# A nanobody against a Riemerella anatipestifer sorting domain

The starting design is a 124-residue nanobody (VHH): QVQLQESGGGLVQAGDSLRLSCAASGRTSSLKNVGWFRQAPGKEREFVAGIIWNIDFTHYADFVKGRFTISRDNVKNTVYLQMNSLKPEDTAVYYCAATDDPGIVRSVSGYDYWGQGTQVTVSS

Its target is a T9SS type A sorting domain-containing protein from Riemerella anatipestifer, possibly just one domain of it: MDDIVVTETTMSVSNINAKKINLVKNTVVDTQLLFGADADIKIYNVNGQLVKSAKVNNGEALNLSSLPKGVYIVSGEVNGEKVSQKIIKK

Predicted starting complex, target first:
């Protein structure tokens, strides 16, 4: 279920999900993080420590079974745009 | 091409609160990360708090211990540092800084744009 997005800009906001640049397909992760784009990615824990770095392709999965349960930030670049997504590792 | 201006510093008593502001202007659409740093006399500049703008994710140095809160106002292109329960050891010049790196950034060298700083002095 996508987030409800409210913008302060002048653009008309429909009540459907606003288009985001999504690096990952699943933001709740049991063992596999699925990518929806080609990217060089970095994954950080909440303390700012880099815990994983990889070059991934669209459709590729990255095994996160070794990571402790918690919140992580995944960053990368998609079509020239620098992006971040929050994920929850179970 | 991004200018940062801090405000809100001053002289206060221990236990008081202050809210610092960091107004951003210029090409602010490229900003991904804003952080607050501080520098006490004779010490190195140290990370205080940071916010990843588009996902509204906040993170703090351990010494903050829940006393400070970073937040943003997207309409004003302004970042705030609410500082509560101030102690004399919080006396420092406070700097805001910004970068287009979308990760978690806590190092001085990781930030590209810097404000001039605002003095906070906490008397006992």
């Amino acid at each position: 279920m996508d987030d409800i997005v409210v913008t302060e800009t002048t653009m008309s906001v429909s009540n459907i999900n606003a288009k985001k640049i999504n690096l990952v397909k699943n933001t709740v992760v049991d063992t596999q993080l699925l990518f929806g784009a080609d990217a060089d990615i970095k994954i950080y824990n909440v303390n700012g420590q880099l815990v994983k770095s990889a070059k991934v392709n669209n459709g590729e999965a990255l095994n996160l079974s070794s990571l402790p349960k918690g919140v992580y930030i995944v960053s990368g670049e998609v079509n020239g745009e620098k992006v971040s997504q929050k994920i929850i590792k179970k | 091409q991004v200018q940062l201006q801090e405000s809100g510093g001053g002289l206060v008593q221990a236990g008081d609160s202050l809210r610092l502001s960091c107004a951003a202007s210029g090409r602010t659409s490229s900003l991904k990360n804003v952080g607050w740093f501080r520098q006490a006399p004779g010490k190195e500049r140290e990370f205080v708090a940071g916010i990843i703008w588009n996902i509204d994710f906040t993170h703090y140095a351990d010494f903050v211990k829940g006393r400070f809160t970073i937040s943003r106002d997207n309409v004003k292109n302004t970042v705030y540092l609410q500082m509560n329960s101030l102690k004399p050891e919080d006396t420092a010049v406070y700097y805001c800084a910004a970068t287009d790196d979308p990760g978690i950034v806590r190092s001085v060298s990781g930030y590209d744009y810097w404000g001039q700083g605002t003095q906070v002095t906490v008397s006992s």

All structures and binding effects here are model predictions, not experimental findings. Numbering runs sequentially along each chain and follows no antibody scheme. Residues belong to the binder unless marked as the target's.

The nanobody sits across the target's strands and an adjoining loop. In CDR1, K32 forms a salt bridge with target E81 and leans on target K82. In CDR2, I52 meets target I73, I55 meets target S84, and F57 covers target V46 and I73.

In CDR3, D100 lies against target K82 and forms a salt bridge with it. P102 rests on target S75, K82 and V83, with a backbone hydrogen bond to target S84. I104 nestles among target Y44, V46, G48 and I73, while R106 touches target N47 and hydrogen-bonds to the backbone of target V46.

Each mutant is made from, and compared with, the best design so far, called the template.

## CDR3 and its neighbours

Is the mutant with I104F and G110A predicted to bind more tightly than the template?

Result: No, less tightly. A broad ring replaces the branched side chain beside target Y44 and I73, while G110 has no stable contact to lose. The mutant cannot be placed reliably, so the cause is uncertain.

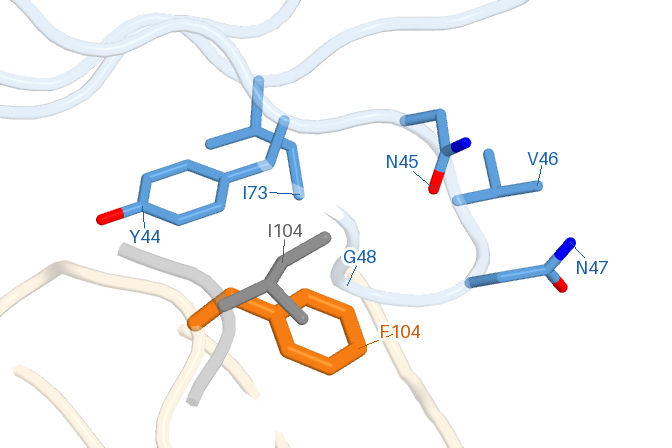
I104F near target Y44, V46 and I73, with the old side chain gray, the new one orange and target residues blue. The close-ups each come from a single predicted structure, whose polar contacts are dashed; the text follows the consensus of the predictions, so the two can differ.

Should we expect K32L, I55A and D100F to leave binding intact, or change it?

Result: Expect a change for the worse. The mutations remove the charges that pair with target E81 and K82 and shorten the side chain on target S84. Any of these might matter, and no dependable pose emerges.

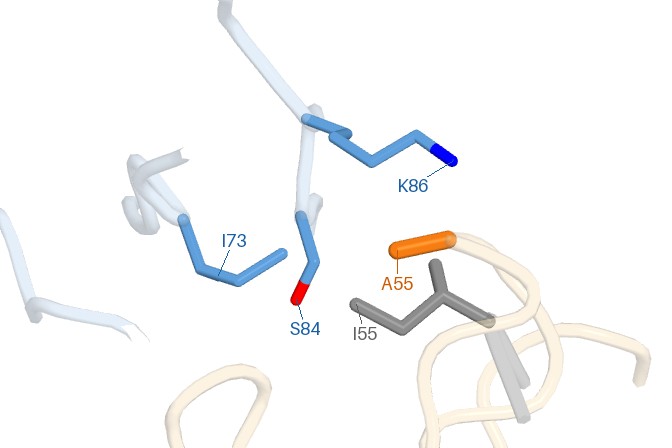
I55A beside target I73, S84 and K86.

Is the nanobody predicted to be a worse binder after I104Y?

Result: Yes, it is predicted to bind worse. Tyrosine may be too bulky for isoleucine's seat among target Y44, V46, G48 and I73 in this template, though its own contacts are unresolved.

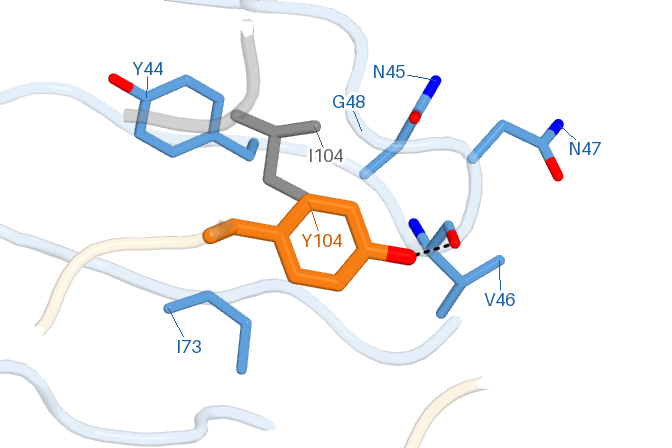
I104Y beside target Y44, V46, G48 and I73.

Do L31V, I104F and R106L improve the modelled fit at the interface?

Result: No, predicted binding worsens. L31 has no regular target partner, but leucine at 106 lacks arginine's side-chain donors for bonding to target V46. With the pose uncertain, no single mutation can be blamed.

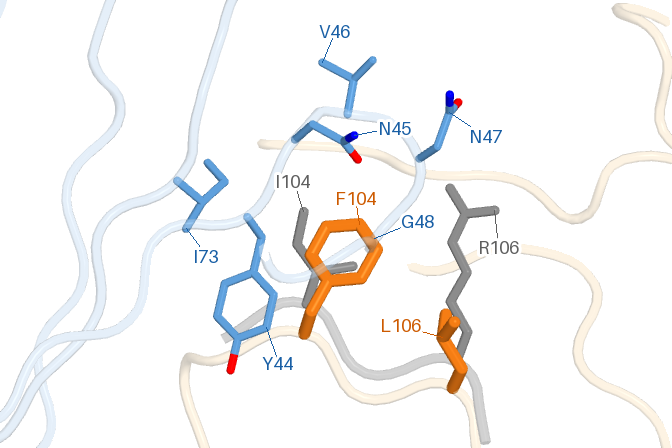
I104F and R106L near target Y44, V46 and N47.

Do I104F and R106L alone give tighter predicted binding than the template?

Result: No, weaker, so the loss does not require L31V. Both mutations alter contacts around target V46, and again the mutant has no trustworthy placement.

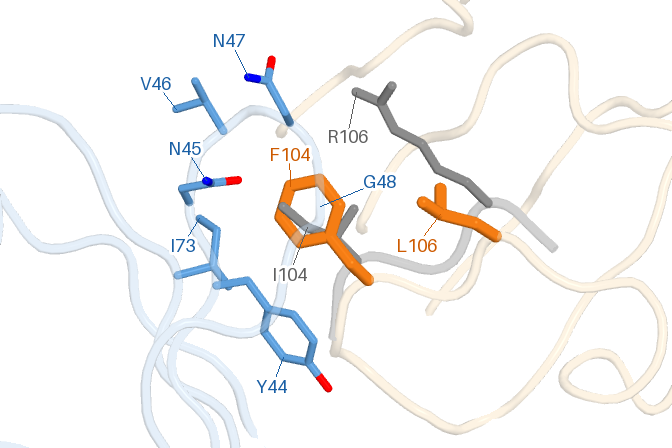
I104F and R106L near target V46, N47 and G48.

Should we expect D100R to preserve binding, or alter it?

Result: Expect much worse binding. The negative partner of target K82 becomes a longer, positive side chain. Repulsion is a reasonable inference, although there is no reliable pose to confirm it.

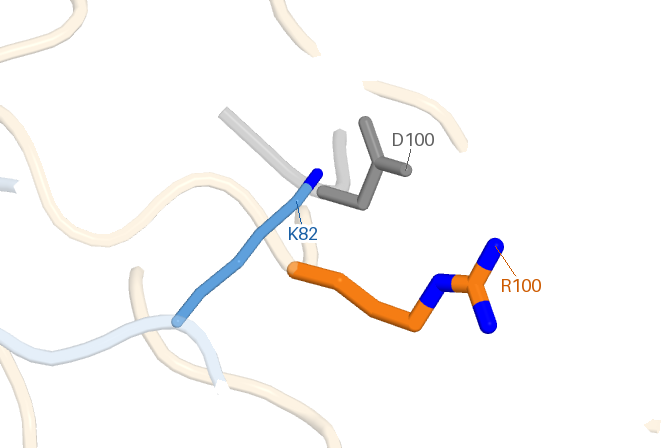
D100R beside target K82.

## CDR2 and CDR3 around target I73

Is the nanobody predicted to bind worse after I52F, I104F and G110A?

Result: No, better, and this mutant becomes the template. F52 keeps target I73 and also reaches target S84. F104 retains target Y44, V46 and G48 but trades target I73 for N47, while A110 makes no lasting contact.

Elsewhere, I55 gains target Q85, F57 gains target V71, and D56 forms a backbone hydrogen bond to target K86. D100 and R106 lose their packing against target K82 and N47, respectively. Only I52F separates this mutant from the first, so it makes the difference in this background, perhaps by seating CDR2 more broadly on the strands.

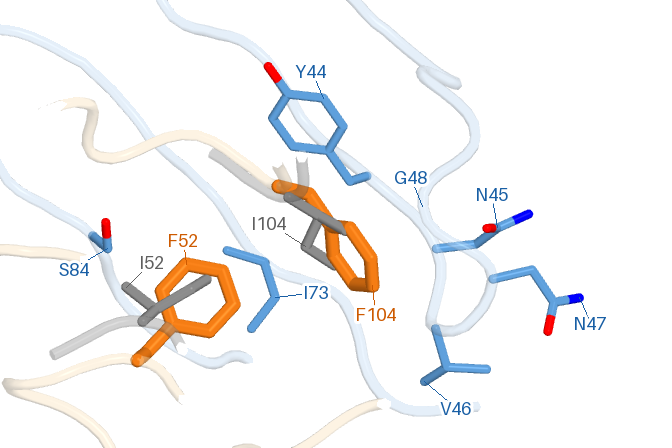
I104F and I52F near target Y44, V46, I73 and S84.

Do F52R and F57N improve complementarity in the model?

Result: No, predicted binding worsens sharply, and the pose becomes uncertain. Between them, the two rings cover the nonpolar target residues V46, V71 and I73. Charged and polar replacements probably suit that patch poorly.

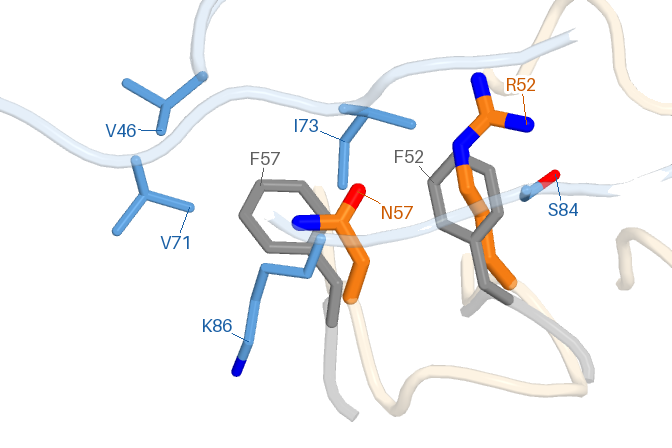
F52R and F57N, laid onto the template's pose, near target V46, V71 and I73.

Is the mutant with D56S and F104Y predicted to hold the target more tightly?

Result: No, less tightly. S56 only grazes target K86, where D56 makes a backbone hydrogen bond. Y104 keeps the ring's contacts and adds a hydrogen bond to the backbone of target V46. The lost bond or the cost of burying a hydroxyl may outweigh that gain.

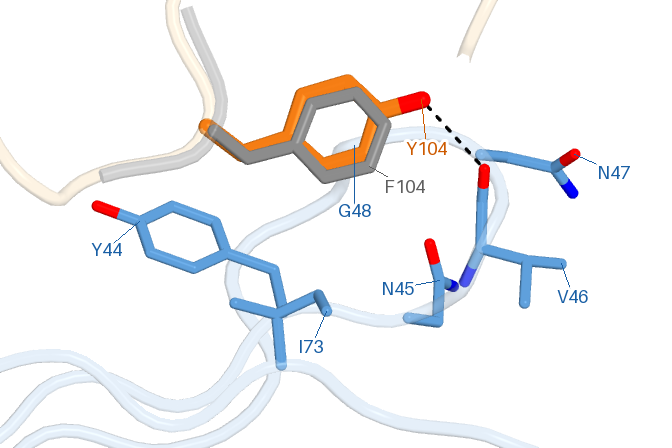
F104Y beside target Y44, V46, N47 and G48.

Should we expect binding to stay the same with L31V and V105P, or to change?

Result: Expect a change for the better, and both mutations join the template. Neither position steadily touches the target before or after, yet D100 regains its packing against target K82 and F104 reaches target I73. The effect may be indirect, such as proline stiffening CDR3, but neither mutation is tested alone.

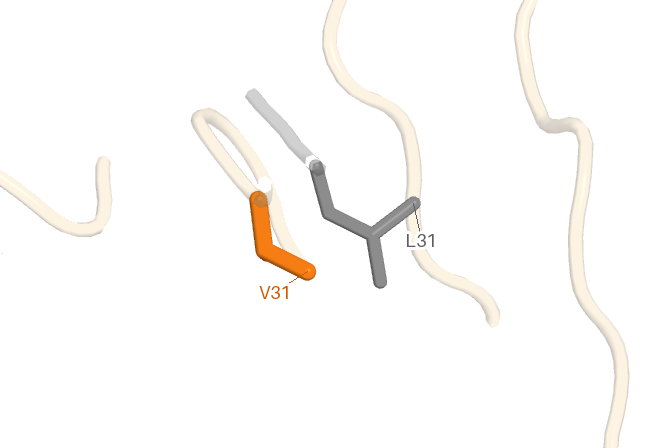
L31V, with no target residue close enough to be drawn.

Do V31L, F52I and F104I make this a worse binder in the model?

Result: Yes, predicted binding is worse. I52 loses target S84, and I104 loses target V46 and N47. The pose shifts, and D56's bond to target K86 disappears, although R106 gains one to the backbone of target N47. The paired rings seem to cover this surface better than two isoleucines.

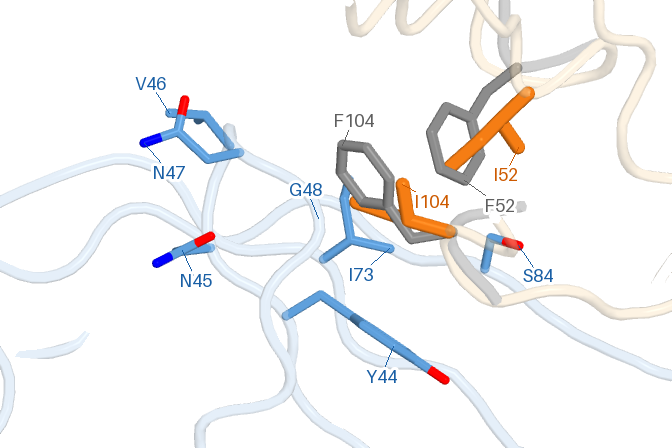
F104I and F52I near target Y44, V46, I73 and S84.

## The rim and the strand around target K82

Does R106N improve the modelled fit to the target?

Result: No, predicted binding is far worse. R106 only brushes target N47 in this template, and N106 holds no contact. D56 also loses its bond to target K86, but the local contacts do not explain so large a drop.

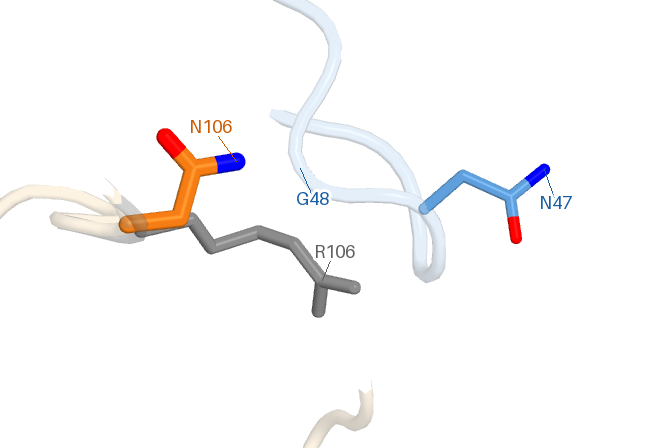
R106N beside target N47 and G48.

Is tighter binding predicted with W53I and D100L?

Result: No, much weaker binding. L100 cannot form the salt bridge and scarcely reaches target K82, while position 53 has no stable contact either way. The pose moves, taking P102 off target S75 and F104 off target N47. Losing the charge pair would fit the D100R result, though W53I may contribute.

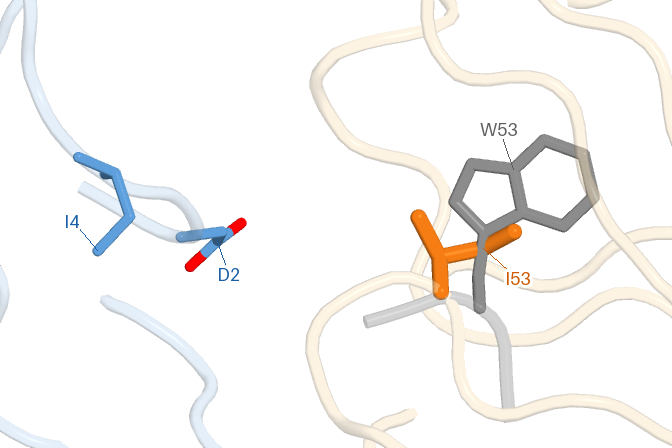
W53I near target D2 and I4.

Should we expect S29A to leave binding intact?

Result: Yes, predicted binding is about the same, and the template keeps S29. Neither side chain engages the target consistently, so the hydroxyl appears dispensable.

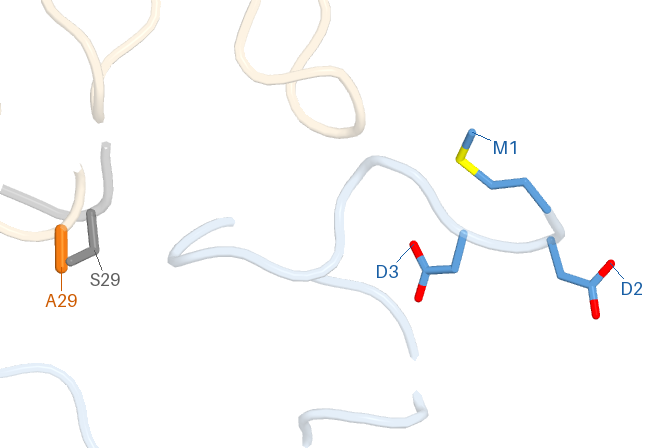
S29A near target M1, D2 and D3.

Is the nanobody expected to be a poorer binder with T28A and P102A?

Result: Yes, it is expected to bind worse. Position 28 has no steady partner in either form. A102 keeps target K82 and V83 and the backbone bond to target S84 but loses target S75, and D100 no longer packs against target K82. Proline's ring may both fill space and brace the loop.

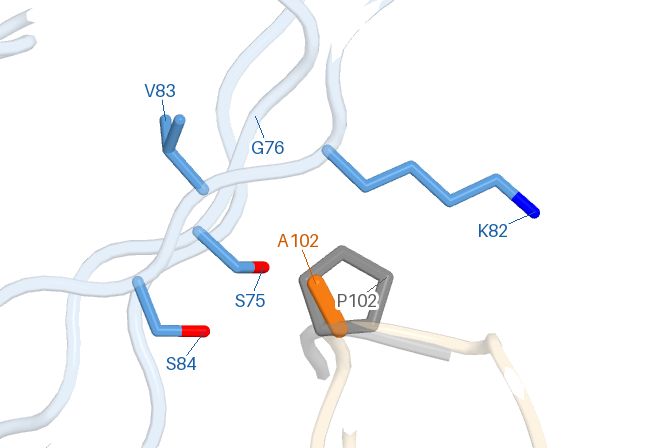
P102A beside target S75, K82, V83 and S84.

Does R106L improve predicted complementarity with the target?

Result: Yes, predicted binding improves, and this mutant becomes the template. Arginine skims target N47, and leucine skims target N47 and G48, a difference that explains little. Since asparagine fares badly here, a longer hydrocarbon portion may matter more than charge. The earlier mutants with R106L also carry F104 without F52, which may mask a benefit.

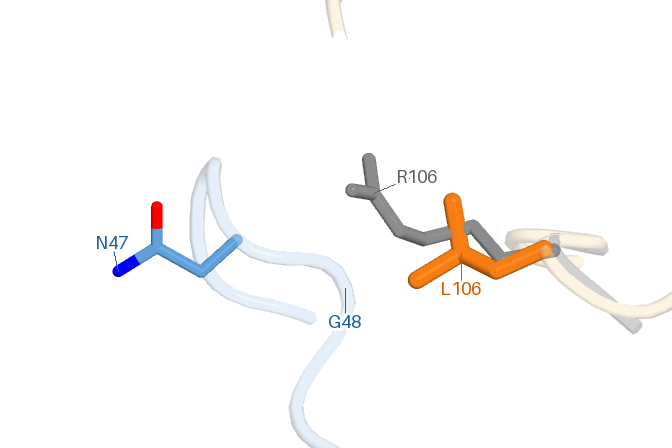
R106L beside target N47 and G48.

## The whole interface

The best design overall carries L31V, I52F, I104F, V105P, R106L and G110A: QVQLQESGGGLVQAGDSLRLSCAASGRTSSVKNVGWFRQAPGKEREFVAGIFWNIDFTHYADFVKGRFTISRDNVKNTVYLQMNSLKPEDTAVYYCAATDDPGFPLSVSAYDYWGQGTQVTVSS

It is predicted to bind far better than the starting design, with moderate confidence in the modelled interface.

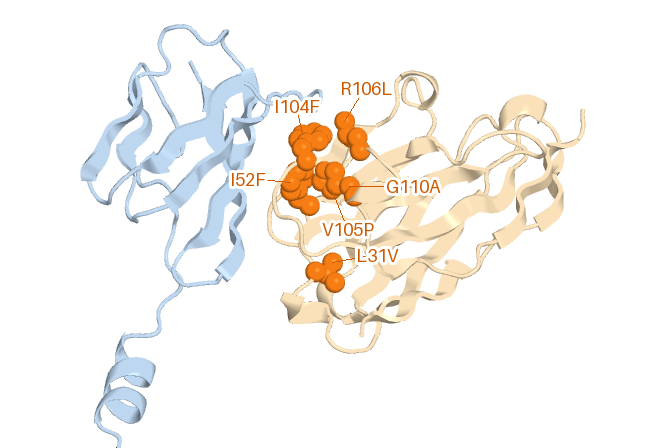
The final complex, with the target pale blue, the binder pale orange and side chains that differ from the start as orange spheres.

The predictions favor phenylalanines at 52, 57 and 104, spread over target Y44, V46, V71 and I73, with F104 appearing in improved designs only alongside F52. They favor acidic D100 opposite target K82 and proline at 102 against target S75, K82 and V83. Around these, K32 leans on target K82, I55 covers target S84 and Q85, and D56 makes a backbone bond to target K86.

At the rim, the predictions prefer leucine at 106, and V31 with P105 as a pair. They argue against asparagine at 106, losing or reversing the charge at 100, and replacing both F52 and F57 with polar side chains.